# Side-chain swaps in a minibinder against a Lon N-terminal domain protein

The target is a Lon N-terminal domain-containing protein from Verrucomicrobiota, and the sequence used here may be a single domain of it. Its binding site spans a largely nonpolar helical surface, neighboring strands and loops, and several charged side chains.

Target sequence: MELPREVPVMTLPSAILFPQAMLPLYIFEPRYQRMLIDALGSHRMFSVAMQKPGRTRETPCNVAGLGLIRASVARKDGTSNLILQGIARVELTETLRYKPYRVNRIRALDSTKTDSVAVDALTVKLLELISERLEQGFELPVPVLKRLGQLEDLGENDLPPDFLVKHGIEILAKRNNPEEITDLISWTLLSSPLERQLLLETVDLESRLRHLIRFLMADIRRREKNKNQ

The binder has 82 residues in four helices.

Starting sequence: MDQEEFNRIEDEFLEALARYEGDDEQVVEIFNYIMRLGKLLIEYEEENGELDSEDVLRFLQSFFAFVAEPEWYEEMSKIFKQ

This is the structural model for those sequences.
Amino acid sequence: MELPREVPVMTLPSAILFPQAMLPLYIFEPRYQRMLIDALGSHRMFSVAMQKPGRTRETPCNVAGLGLIRASVARKDGTSNLILQGIARVELTETLRYKPYRVNRIRALDSTKTDSVAVDALTVKLLELISERLEQGFELPVPVLKRLGQLEDLGENDLPPDFLVKHGIEILAKRNNPEEITDLISWTLLSSPLERQLLLETVDLESRLRHLIRFLMADIRRREKNKNQ
Amino acid sequence: MDQEEFNRIEDEFLEALARYEGDDEQVVEIFNYIMRLGKLLIEYEEENGELDSEDVLRFLQSFFAFVAEPEWYEEMSKIFKQ
């Protein structure tokens, strides 16, 4: 997919868009309503950027996620719900305008793949941590749990959700694609916007893996203490 | 299983997710779309002995977009509804 040279920018305090991630957005500000109309009539893309902390102005971080509008539902009042899919890491370069919404030139940030013994070892460690984190569990929404409780036992033909997730991760690991796994886990299992933004900004895959492993280990330890044992 | 059915169900999932307003029936509907995607992948694997890694990633992203972390849904709703 060829990327546009310039895109609109939506600056948000705590949202980070990783490649391939699906990000729900509610569009209510008039400037972003106009941005959405323009994008839907054009290439259907805009960047989401985290606001730099400690600034009085709405200043985006220099590295952002470029997104593609996958679904859009307009409401009568002119607001919209949309699903944005991350497609690339980008650097926001020259600001071309600020009104009616911000537009920047962008430069794609390709990871420098240093396939090495180190990346292989870090990937093995990451997969171990993912398995440990998934064993700590994830919660299905209460309405889903009630629905499942009303049905007969899940038969051998009804696969449990945690099996599908674990199986999917194993398939991705066999394809030897550590960048996809790293970004998936960064967006899904980390809760801190600052941690996510650091991982988005870390173009070097080995460094990104080292950061993610450190953050995930800390999260696992914290969850163990909170659950008590 | 064909790719057209997977793509259609994914599109229906994405549209249902975009229509989500906090109703429990909608939560169950969205979950059912995700589980249908997962079932199609397993059926394809059983028939062909392999899966497309892109389709697996699309399933995992769909699953995590809505059902894997309830705290995530609350956080996203607060941030984006301003």
């Amino acid at each position: 997919m060829e990327l546009p040279r310039e895109v609109p920018v939506m600056t948000l305090p705590s949202a980070i868009l990783f490649p391939q991630a699906m990000l729900p957005l509610y569009i209510f500000e008039p400037r972003y309503q106009r941005m959405l109309i323009d994008a839907l009539g054009s290439h259907r893309m805009f960047s989401v950027a985290m606001q730099k902390p400690g600034r009085t102005r709405e200043t985006p971080c220099n590295v952002a996620g470029l997104g593609l509008i996958r679904a859009s539902v307009a409401r009568k009042d002119g607001t919209s719900n949309l699903i944005l899919q991350g497609i690339a890491r980008v650097e926001l370069t020259e600001t071309l305008r600020y009104k009616p919404y911000r537009v920047n030139r962008i430069r794609a940030l390709d990871s420098t793949k240093t396939d090495s013994v180190a990346v292989d070892a870090l990937t093995v460690k990451l997969l171990e941590l993912i398995s440990e984190r998934l064993e700590q569990g994830f919660e299905l929404p209460v309405p889903v749990l009630k629905r499942l409780g009303q049905l007969e036992d899940l038969g051998e033909n009804d696969l449990p959700p945690d099996f599908l997730v674990k199986h999917g991760i194993e398939i991705l690991a066999k394809r030897n694609n550590p960048e996809e796994i790293t970004d998936l886990i960064s967006w899904t299992l980390l809760s801190s916007p600052l941690e996510r933004q650091l991982l988005l900004e870390t173009v070097d895959l080995e460094s990104r893996l080292r950061h993610l492993i450190r953050f995930l280990m800390a999260d696992i330890r914290r969850r163990e203490k909170n659950k008590n044992q | 299983m064909d790719q057209e059915e997977f793509n259609r169900i994914e599109d229906e999932f994405l549209e249902a997710l975009a229509r989500y307003e906090g109703d429990d029936e909608q939560v169950v509907e969205i979950f059912n779309y995700i589980m249908r995607l997962g079932k199609l992948l397993i059926e394809y694997e059983e028939e062909n002995g392999e899966l497309d890694s892109e389709d697996v990633l699309r399933f995992l992203q769909s699953f995590f977009a809505f059902v894997a972390e309830p705290e995530w849904y609350e956080e996203m709703s607060k941030i984006f509804k301003q």

All structures and binding effects here are computed, and none has been tested experimentally. Each mutant is compared with the baseline, the best design so far. Residues belong to the binder unless marked as the target's.

## D24I and F64H

Built from the starting design, the D24I and F64H mutant is predicted to be the weaker binder. In helix 3, F64 rests against target V165 and T188. Histidine keeps the threonine contact and hydrogen-bonds to the backbone of target W187, but leaves the valine. In helix 2, position 24 trades target P143 for R147, and the whole binder shifts. Lost nonpolar packing may be the cost, though neither swap is tested alone. Both are dropped.

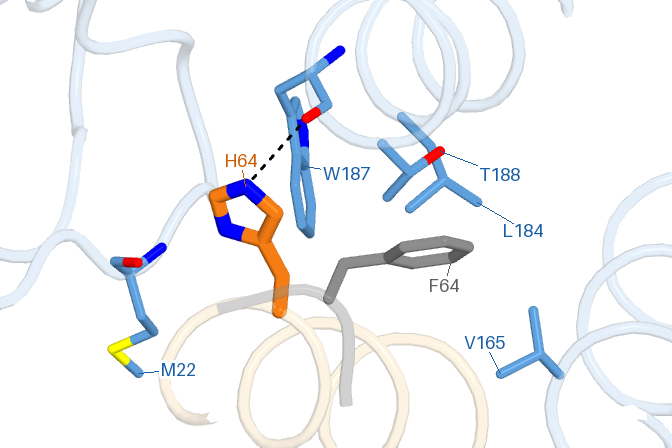
F64H, with the old side chain in gray, the new one in orange, and target residues including V165, W187 and T188 in blue. Throughout, dashed lines are the polar contacts of just the one model drawn; the text counts only contacts that most of the models share.

## V56N

Swap in V56N and the design ends up a far weaker binder in the prediction. V56, in helix 3, nestles against target G168, I171 and L172, whereas the mutant cannot be placed reliably. A polar amide probably gives up water here without finding good hydrogen-bond partners. Valine stays.

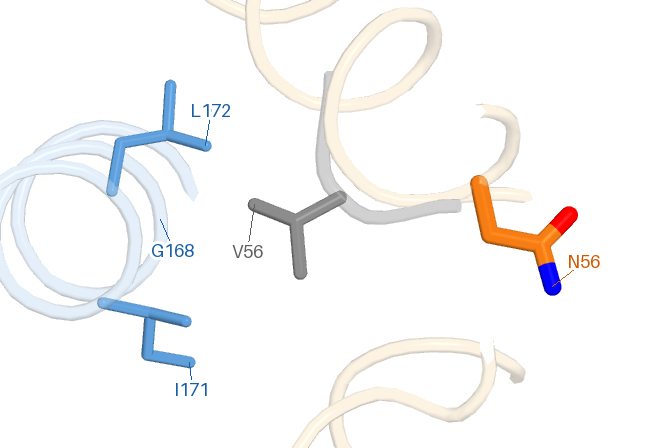
V56N laid onto the baseline's pose, beside target G168, I171 and L172.

## A65W

The swap modeled here is A65W, and it appears to leave binding essentially unaffected. The helix 3 alanine only grazes target M22 and W187, while tryptophan lies against target P24 and W187. Other contacts disappear, including the salt bridge from E21 to target R75, perhaps offsetting the added packing. The baseline stands.

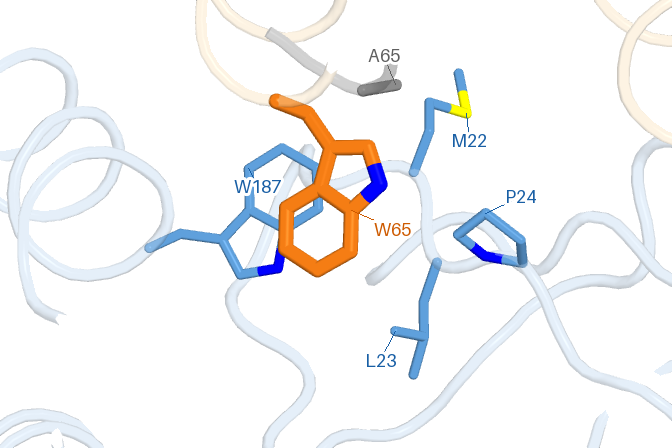
A65W near target M22, P24 and W187.

## F63P and P70K

Introduced together, F63P and P70K severely compromise predicted affinity. F63 sits among target F138, P161 and V165, and P70, in helix 4, touches target E139. The mutant has no dependable bound arrangement. Proline removes an aromatic ring and may disrupt helix 3, but its effect cannot be separated from the lysine's. Neither is kept.

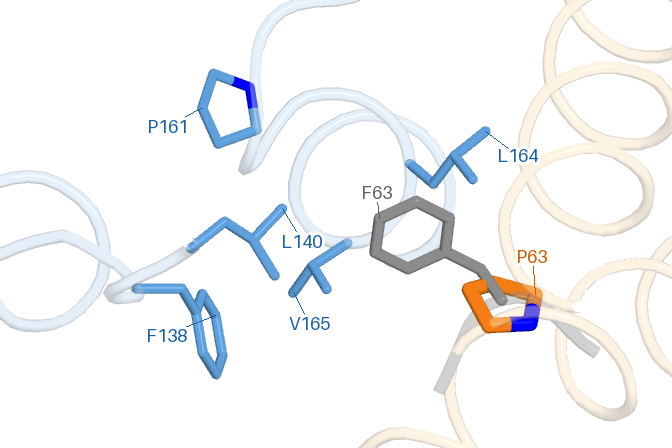
F63P among target F138, P161 and V165.

## D11E and E71R

Judged against the baseline, D11E with E71R confers improved predicted binding. In helix 1, D11 hardly reaches target R70, while glutamate, one carbon longer, forms a salt bridge with it. In helix 4, E71 has no steady partner, but arginine lies against target T188 and hydrogen-bonds to its backbone. Extra reach may help at either position. Both swaps enter the baseline.

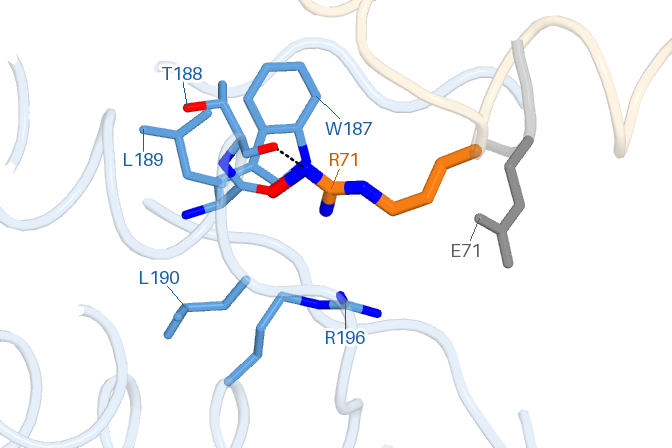
E71R near target W187, T188 and L189, with the old binder laid onto the new pose.

## L17I and L51I

L17I and L51I seem to leave computed affinity intact. Position 17, in helix 1, still meets target I83, and loop position 51 still meets target I171. The backbone of I51 also hydrogen-bonds to target R175, as that of L51 does in the starting design. These spots apparently accept either nonpolar shape. The leucines remain.

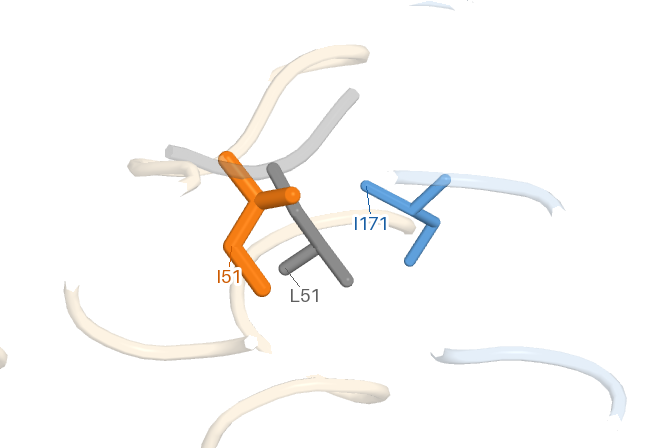
L51I beside target I171.

## K39W and F59L

The K39W and F59L mutant is predicted to bind about as well as the baseline. In helix 2, K39 leans on target L159, which the bulkier tryptophan merely brushes. In helix 3, leucine preserves the contact of F59 with target L164, suggesting that a ring is unnecessary there. Neither swap is adopted.

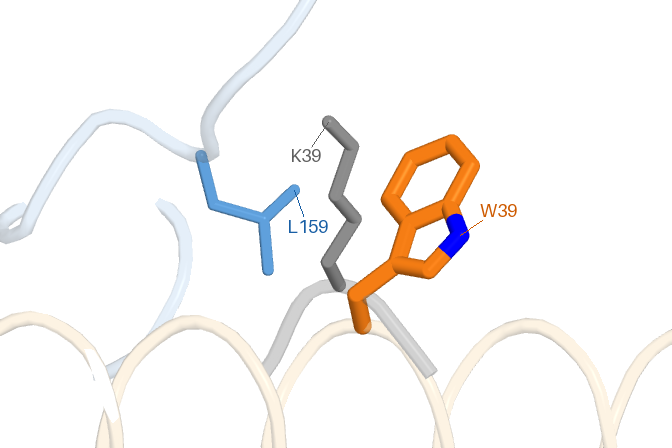
K39W beside target L159.

## L14E and L60K

Swap in L14E and L60K, and modeled binding ends up far weaker. L14, in helix 1, contacts target R70 and I83, while L60, in helix 3, covers target V165, G168, I169, L172 and L184. No trustworthy placement emerges for the mutant. Burying charge against nonpolar surface is a likely penalty, from either swap or both. The pair is discarded.

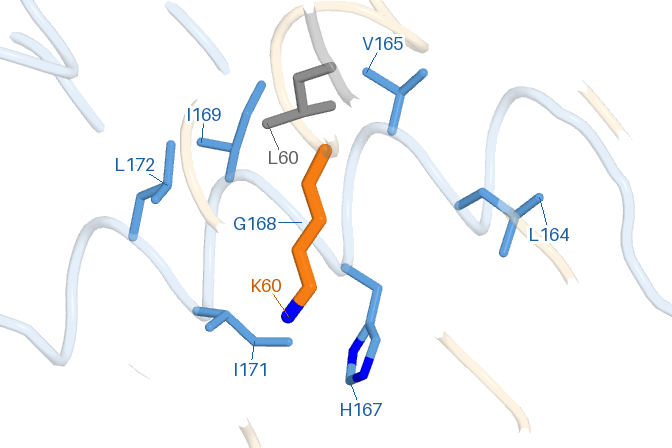
L60K laid onto the baseline's pose, near target V165, G168, I169 and L172.

## L60S

Here the modeled swap is L60S, which appears to leave binding about the same. Of the leucine's partners, serine retains only target L172. The binder shifts, however, bringing F31 against target L164 and E45 into a salt bridge with target K174. This rearrangement may compensate for the lost packing. The baseline keeps leucine.

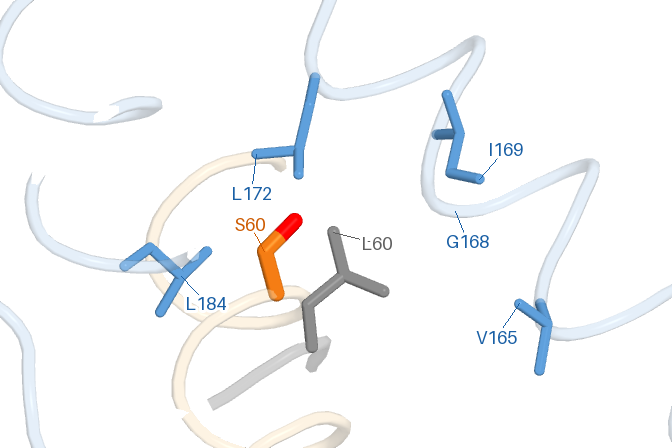
L60S among target V165, G168, I169, L172 and L184.

## Q61N

Introduced into the binder, Q61N improves predicted affinity. In helix 3, Q61 touches target Q20. The shorter asparagine keeps that contact, and also rests against target W187 and hydrogen-bonds to it, so its amide seems better positioned. A new salt bridge from E50 to target R175 and a hydrogen bond from S53 to target N177 may contribute. Q61N joins the baseline.

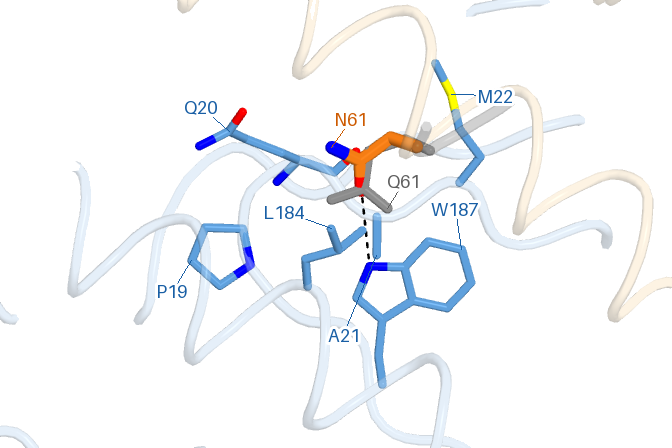
Q61N near target Q20, L184 and W187.

## E11M

Judged against the baseline, E11M confers little change in predicted binding. Methionine gives up the salt bridge and only skims target R70, so that bridge seems dispensable. This hints that E71R matters more in the earlier pair, although it is never tested alone. E11 is retained.

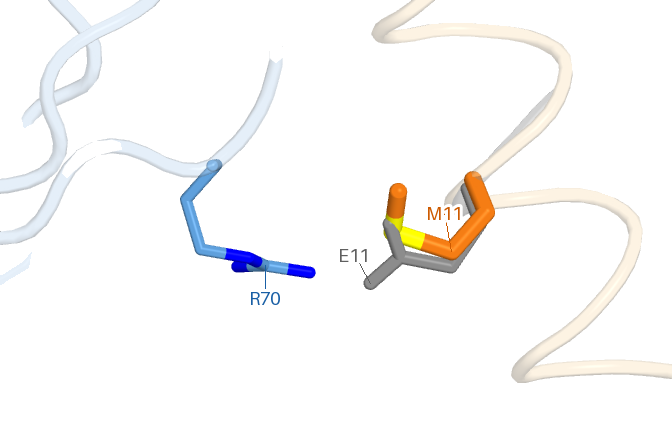
E11M beside target R70.

## E54I

E54I seems to diminish computed affinity. E54, in helix 3, has no steady target contact, and isoleucine scarcely reaches target E180, so local contacts explain little. The cost may be indirect: E50 loses its bridge to target R175, N61 loses its hydrogen bond to target W187, and R58 approaches the similarly charged target R70. Glutamate stays.

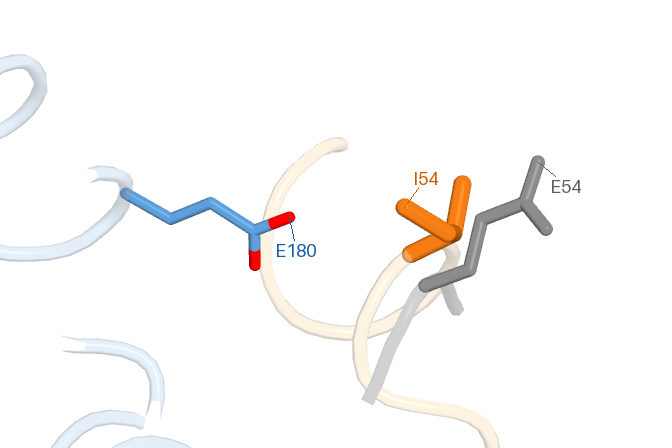
E54I near target E180.

## R58F

Built from the baseline, the R58F mutant is expected to be the weaker binder. R58, in helix 3, has no consistent partner, while phenylalanine settles against target M22. Yet the links from E50 to target R175 and from S53 to target N177 vanish, possibly outweighing the new packing. The swap is dropped.

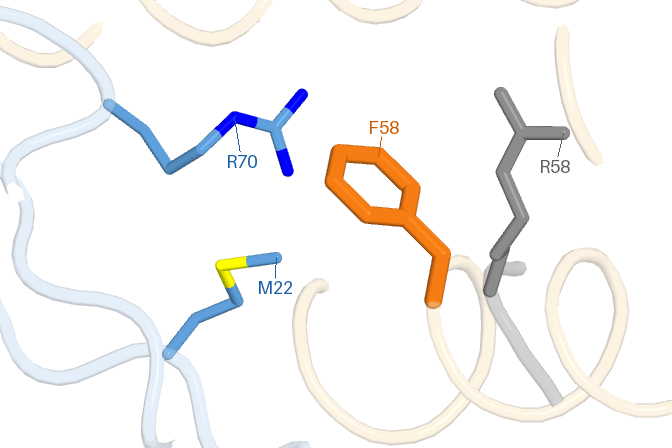
R58F near target M22 and R70.

## V56E

Swap in V56E and predicted binding ends up much weaker. Glutamate keeps the contact with target I171 and forms a salt bridge with target R175, but leaves target G168 and L172 as the binder shifts. As with asparagine, a polar group seems poorly suited to this nonpolar patch. Valine remains.

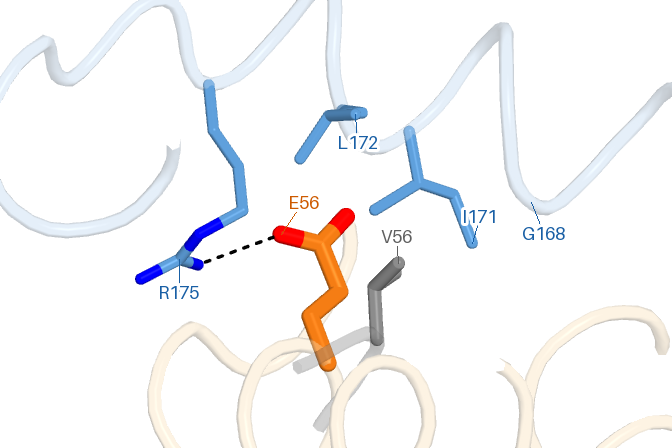
V56E among target G168, I171, L172 and R175.

## L60A

The swap modeled in this case is L60A, and it appears to impair binding greatly. Leucine spans target V165, G168, L172 and L184, while alanine only grazes the last of these. Size alone cannot explain this, because serine is tolerated. The serine mutant may be rescued by its shift in pose, which is not seen with alanine. Leucine is kept.

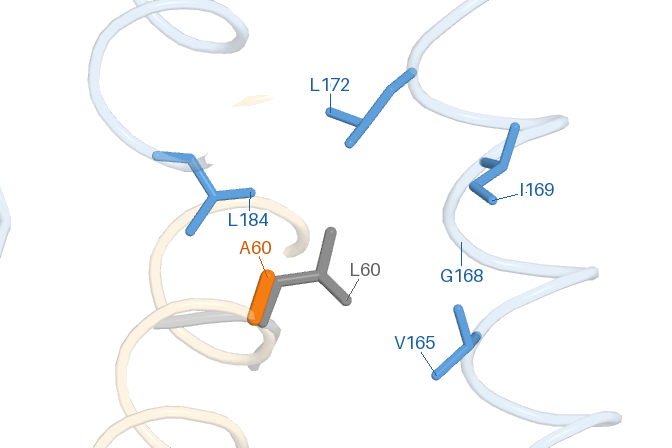
L60A among target V165, G168, L172 and L184.

## D11E, Q61N and E71R together

The best design carries D11E, Q61N and E71R. It is predicted to bind far better than the starting design, with a confidently modeled interface.

Final sequence: MDQEEFNRIEEEFLEALARYEGDDEQVVEIFNYIMRLGKLLIEYEEENGELDSEDVLRFLNSFFAFVAEPRWYEEMSKIFKQ

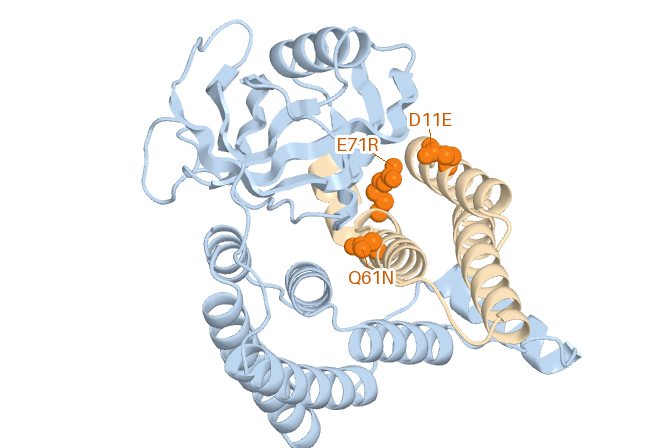
The final complex, with the target in pale blue, the binder in pale orange, and the side chains from D11E, Q61N and E71R as orange spheres.

## What this target wants

The predictions favor a nonpolar face on helix 3, with V56 against target G168, I171 and L172, and L60 reaching target V165 and L184. Aromatic F63 and F64 extend that face, and L14 covers the target's strands, though the evidence for these three comes from paired swaps. Positions 17, 51 and 59 appear to accept similar nonpolar side chains.

Around this core, the models favor asparagine at 61, hydrogen-bonded to target W187, and E11 together with R71. The E11 salt bridge seems optional, and the R71 contact does not persist in the final model, so the basis of that pair's gain is uncertain.

The predictions argue against polar or charged residues at 56, alanine at 60, and the nonpolar swaps tried at 54 and 58. Less directly, they warn against charge at 14 and 60 and proline within helix 3. A new contact is best judged alongside what the rest of the interface loses.